Scientist: The target is an endonuclease domain-containing protein from Streptomyces, possibly a single domain of it, and the binder is a nanobody.

Target sequence: MYWCTCCQQELPLSDFRVDGQRGLPRSQCRLCAGIDLRAAKHQRSFIEILRLFKHQGFKCALCPVVHEHENGLHLDHDHKCCPNKGESCGKCIRGLLCWGCNAGAIPWYERIRGVHLPYEPLESYLDRPPALVIGLITRDA

Starting nanobody: EVQLVESGGGLVQAGESLRLSCAASGSSSSILPMGWYRQPPGKQREGVAAILSFRIKLYAESVKGRFAISKANAKNTVYLQMNSLRPEDTAVYYCKVLHGGNEYWGQGTQVTVSS

This is the structural model for those sequences.
Amino acid sequence: MYWCTCCQQELPLSDFRVDGQRGLPRSQCRLCAGIDLRAAKHQRSFIEILRLFKHQGFKCALCPVVHEHENGLHLDHDHKCCPNKGESCGKCIRGLLCWGCNAGAIPWYERIRGVHLPYEPLESYLDRPPALVIGLITRDA
Amino acid sequence: EVQLVESGGGLVQAGESLRLSCAASGSSSSILPMGWYRQPPGKQREGVAAILSFRIKLYAESVKGRFAISKANAKNTVYLQMNSLRPEDTAVYYCKVLHGGNEYWGQGTQVTVSS
């Protein structure tokens, strides 16, 4: 069992990244390190991103995929605001999505939105994404 | 570069069935979002059905309950099962794929439903 300095729990070694040269676990568990990384990439604090994870129950906003460790969910943002992949200004974040929804479903649906094949769960997500619901972002219109 | 090959079109009588196939090739990545559009004679192209990466299936209202979209992920192939066909389903059917931010379209396959 090893101590995570971030979530303040004793966890098995498998919950940590290990330095291959030294064989020692890092000070943060995989879950906490993943939240920190997302926060840094999107100009947000750890607590703000953790609030978003908790709001979504650690699940993709559009399907039953559950976040596991650092690699489960991606932080979606409006690419019209910030075109770079995997990072943003933090004011255009929307929610946490699995890879398939983030890289596939959202880009596809945004191209056809308002023209073809409306789908209420995707309309609801795009109109009131989790980040808007919990007050991390605002929309002036 | 992604290439799309549609097949399965043809001439059928009203009430019969057809199954369209669209195979995607030319990329080593999994191609998740795939769908079908159709262009009826003298009309603009319209969306028919799409299958998204997490098994979300979208259908035009006019085809719900009659058409079913499915995908064989290992083959990057999408299928459109068209049942209870009607003369208004007559169109050129096109496969569309979104990959790497680009749209790719097939050449189209003709479906003709006679009364």

Where do they meet?

Colleague: At a largely helical patch around the target's W108, bordered by loops carrying C63, L117 and Y119. The binder's P33, A50, L52, K96 and L98 gather around that tryptophan. Numbering runs sequentially along each chain, without an antibody scheme. All structures and outcomes here are computed rather than measured, so real binding may differ.

Scientist: Suppose E103Y is introduced into the binder. What happens to binding?

Colleague: It is predicted to weaken, so the starting design remains the running best. E103, in CDR3, lies against the target's R111 and forms a salt bridge with it. The tyrosine variant cannot be placed reliably, but losing the negative charge is a plausible cause.

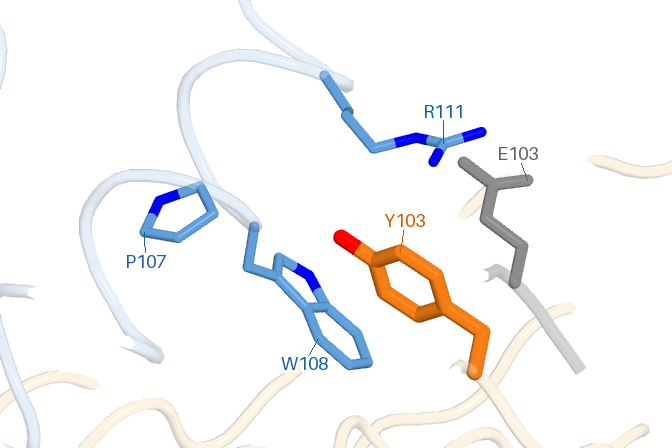
E103Y beside target P107, W108 and R111, with the old side chain gray, the new one orange and target residues blue. In every panel, a dashed line is a polar contact in that particular model; the text follows the consensus of the predictions, so the two can differ.

Scientist: Give a verdict on L98K: tighter, looser or the same?

Colleague: Much looser, by prediction, and it is dropped. L98 in CDR3 rests against the target's P107, W108 and R111. Lysine yields no dependable complex, probably because it brings a positive charge onto a largely nonpolar patch beside an arginine.

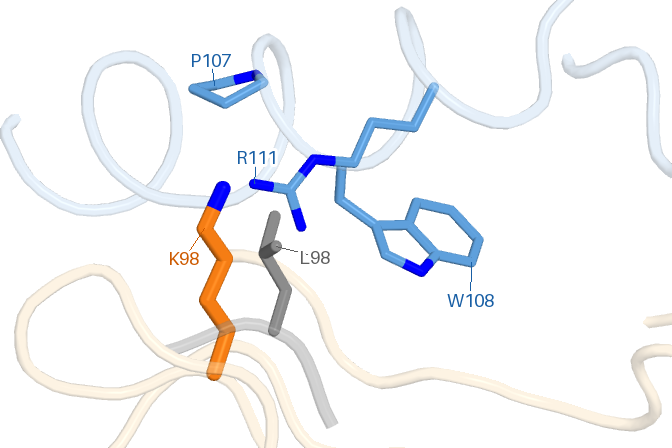
L98K with target P107, W108 and R111.

Scientist: Tell me whether S29R with G100D affects binding.

Colleague: It seems to: predicted binding improves, and both mutations enter the running best. In CDR1, S29 has no consistent contact, whereas the longer arginine grazes the target's W99. The binder's position 100, in CDR3, makes no lasting contact as glycine or aspartate. These contacts explain little, and neither mutation can be credited alone.

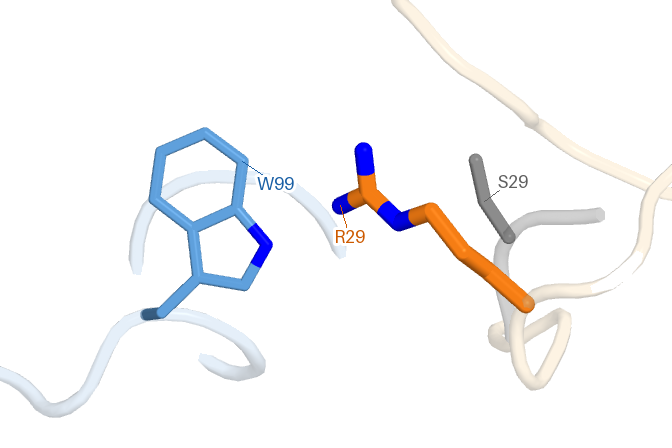
S29R near target W99, with the old binder laid onto the new pose.

Scientist: Does R55Y with K57I improve recognition of the target?

Colleague: Yes, modelled recognition improves, and both CDR2 mutations are kept. R55 has no stable partner, while Y55 settles against the target's C63 and P64. Position 57 only brushes the target's Y119, before and after. An aromatic ring suits a cysteine and proline surface, which may explain the gain, though this round doesn't separate the mutations.

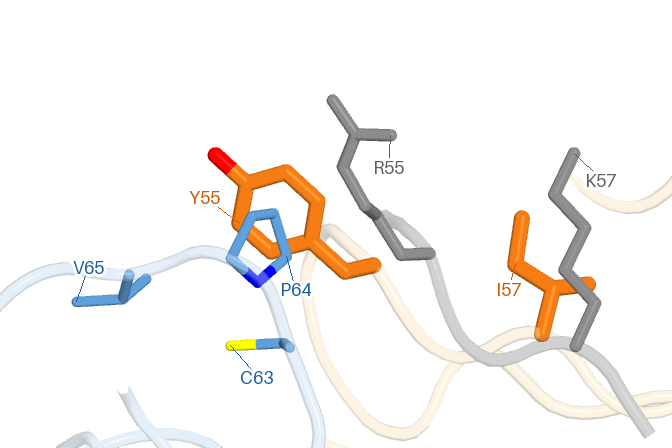
R55Y and K57I with target C63, P64 and V65.

Scientist: Suppose A50S and L52Y go in together. What happens?

Colleague: Binding is expected to weaken sharply, and neither is kept. In CDR2, A50 touches the target's W108, and L52 sits against its A105 and W108. The variant has no trustworthy placement. Added polarity at 50 or added bulk at 52 could disturb this close nonpolar fit.

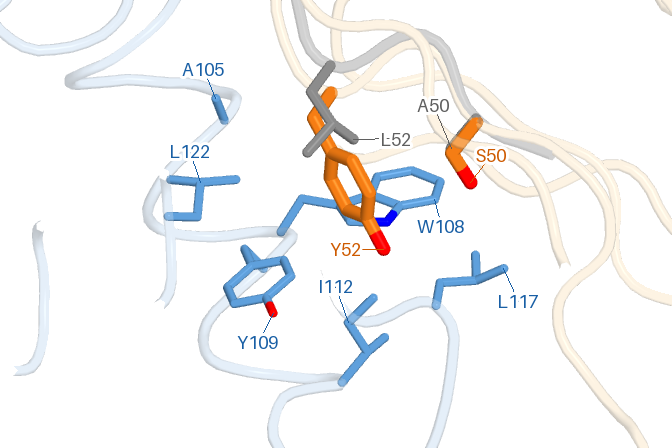
A50S and L52Y laid onto the earlier design's pose, near target A105, W108 and Y109.

Scientist: What is the verdict on L52F with L98I?

Colleague: Far looser in the prediction, so the running best stands. Both leucines meet the target's W108, with L52 also on its A105 and L98 on its P107. No reliable arrangement emerges afterward. Both replacements are hydrophobic, which suggests that shape matters: phenylalanine is bulkier, and isoleucine branches nearer the backbone.

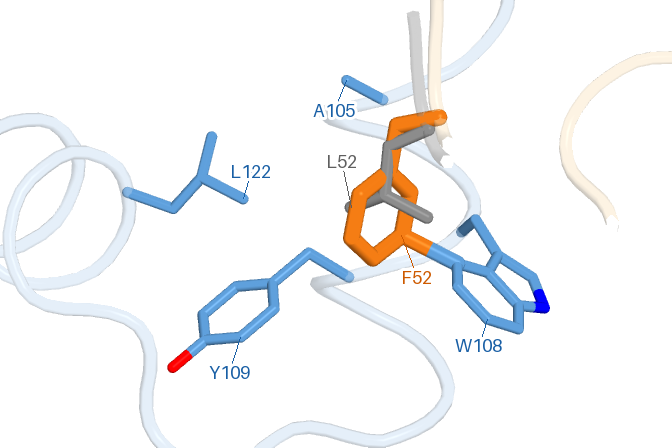
L52F with target A105, W108, Y109 and L122.

Scientist: Tell me whether G35R makes a difference.

Colleague: It seems to: computed binding weakens greatly, and glycine stays. G35 in CDR1 makes only glancing contact with the target's W108, and the arginine variant finds no convincing position. A long, charged side chain probably has no room so close to the tryptophan.

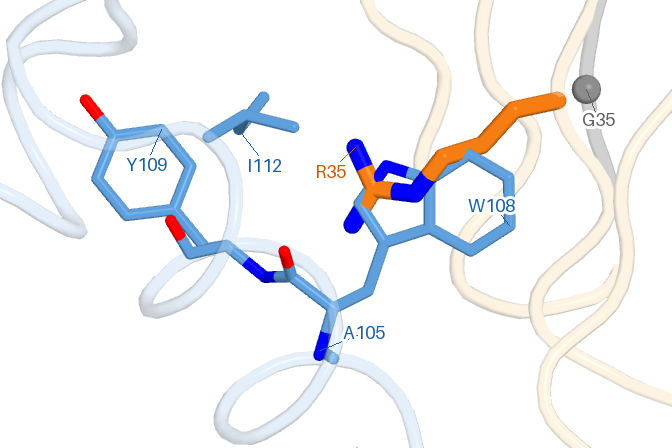
G35R laid onto the earlier design's pose, near target A105, W108, Y109 and I112.

Scientist: Does S53L with L98W confer better recognition?

Colleague: No, predicted recognition is far worse, and both are discarded. S53 in CDR2 lightly touches the target's C101, while L98 covers its P107 and W108. The variant's contacts are uncertain. Both side chains grow, so crowding at either position is plausible.

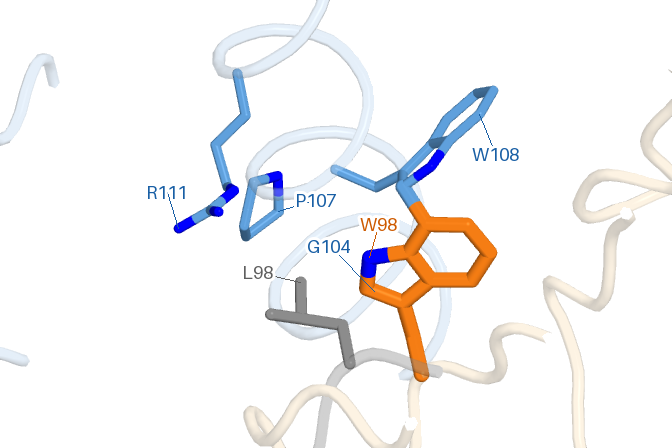
L98W with target G104, P107, W108 and R111.

Scientist: Suppose S53Y is introduced alone. What then?

Colleague: Binding is predicted to fall steeply, so the running best is unchanged. Serine just reaches the target's C101, and tyrosine leaves the complex without a credible geometry. The space beside this target helix may be too shallow for a ring.

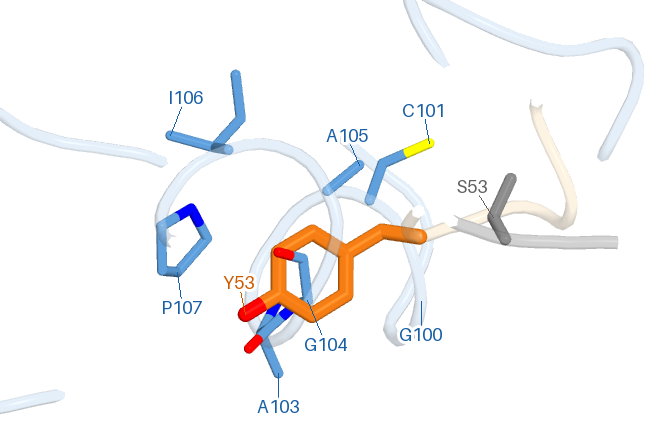
S53Y laid onto the earlier design's pose, near target G100, C101, G104 and A105.

Scientist: Tighter, looser or the same for L52W with E103D?

Colleague: Much looser, as modelled, and neither carries forward. Beforehand, L52 contacts the target's A105 and W108, and E103 pairs with its R111; afterward, the binder cannot be confidently positioned. Tryptophan may be too large, and aspartate, though still negative, may be too short for the salt bridge. Either could be responsible.

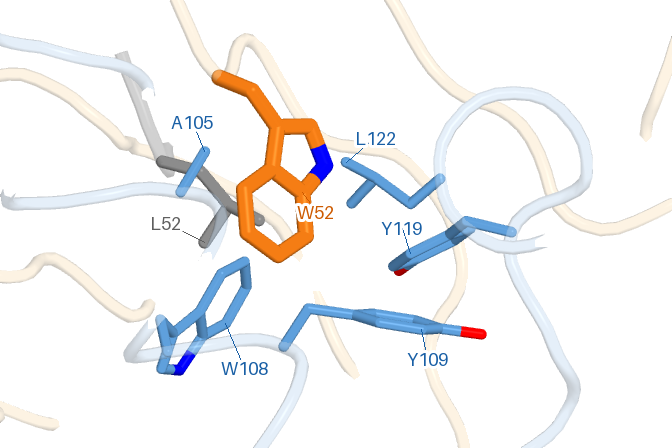
L52W with target A105, W108, Y109, Y119 and L122.

Scientist: Tell me whether L52H with L58V changes binding.

Colleague: Apparently so: predicted binding is far weaker, and both leucines stay. L52 lies on the target's A105 and W108, and L58, also in CDR2, nestles among its Y109, L117 and Y119. The variant has no settled placement. Histidine is more polar and valine shorter, so either could erode the hydrophobic contact.

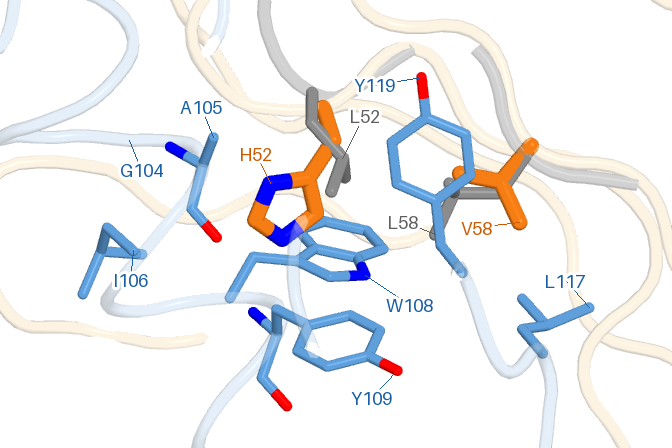
L52H and L58V laid onto the earlier design's pose, near target A105, W108, Y109, L117 and Y119.

Scientist: Does Y59R improve recognition?

Colleague: No, computed recognition is about the same, and the running best keeps tyrosine. Either residue at this CDR2 position merely skims the target's L117, which suggests that the side chain contributes little.

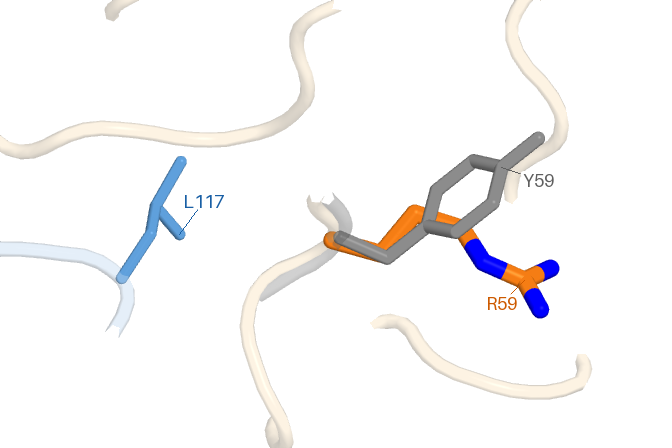
Y59R beside target L117.

Scientist: Suppose L52Y is introduced by itself. What happens to binding?

Colleague: It is expected to weaken greatly, so leucine remains. Its fit against the target's A105 and W108 gives way to an uncertain complex. Tyrosine is therefore enough to do harm without A50S. Every variant with a ring at 52 fares badly, suggesting a space shaped for leucine, though only tyrosine appears alone.

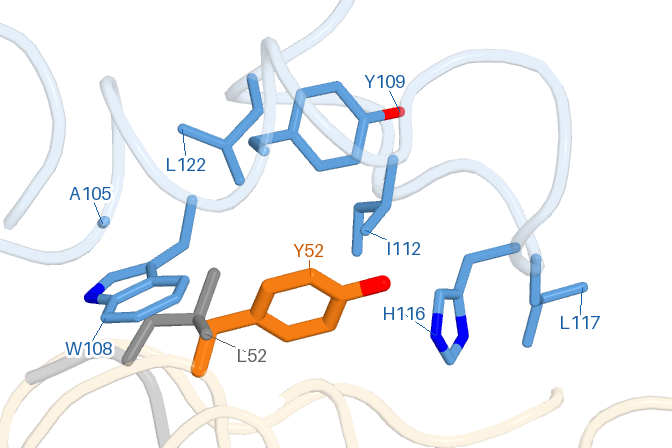
L52Y with target A105, W108, Y109 and neighbouring residues.

Scientist: Give a verdict on S53T.

Colleague: Tighter, by prediction, and it joins the running best. Where serine only grazes the target's C101, threonine sits against both G100 and C101 of the target. Its extra methyl group probably fills a small gap that cannot accommodate tyrosine, or perhaps leucine.

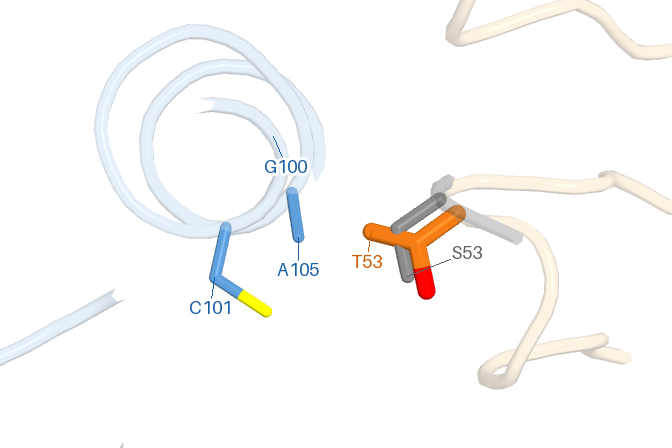
S53T with target G100, C101 and A105.

Scientist: Tell me whether I57S with L98P affects binding.

Colleague: It seems to: modelled binding weakens, and neither is retained. Position 57 brushes the target's Y119 either way. Proline at 98 keeps leucine's contact with the target's W108 but loses its P107. That shorter reach may explain the decline, although I57S could contribute.

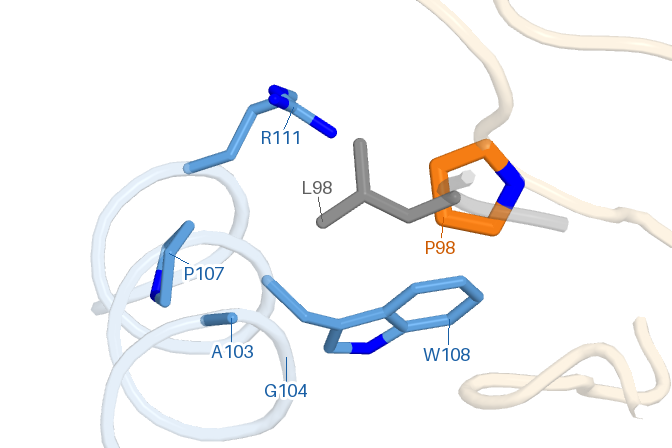
L98P with target A103, G104, P107, W108 and R111.

Scientist: Which design is best overall?

Colleague: The one carrying S29R, S53T, R55Y, K57I and G100D. It is predicted to be far better than the start, with a confidently modelled interface.

Final nanobody: EVQLVESGGGLVQAGESLRLSCAASGSSRSILPMGWYRQPPGKQREGVAAILTFYIILYAESVKGRFAISKANAKNTVYLQMNSLRPEDTAVYYCKVLHDGNEYWGQGTQVTVSS

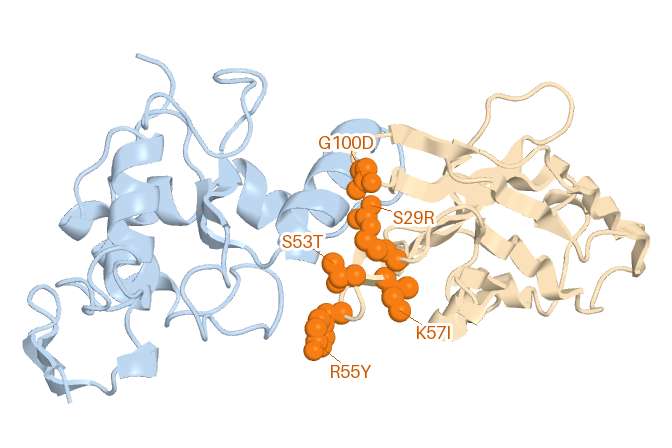
The whole final complex, with the target pale blue, the binder pale orange and side chains that differ from the start as orange spheres.

Scientist: What does this target want from a binder?

Colleague: The predictions favor a close, mostly nonpolar fit around the target's W108, supplied by the binder's P33, A50, L52, K96, L98 and framework Y37. Alongside, the binder's hydrophobic I56 and L58 cover the target's Y119, with L58 also reaching target Y109 and L117. Polar support comes from glutamate at binder position 103, paired with the target's R111, and a backbone hydrogen bond from framework G47 to the target's H116.

At the edges, they favor a small threonine at binder position 53, the only gain traced to a single mutation, and probably tyrosine at 55 against the target's C63 and P64. Position 59 accepts tyrosine or arginine.

They favor keeping the binder's leucines at 52 and 98 and, less certainly, 58. The clearest things to avoid are tyrosine at 52, 53 or 103, arginine at 35 and lysine at 98. Other rings at 52 and other shapes at 98 also look unfavorable, though that evidence comes from paired mutations.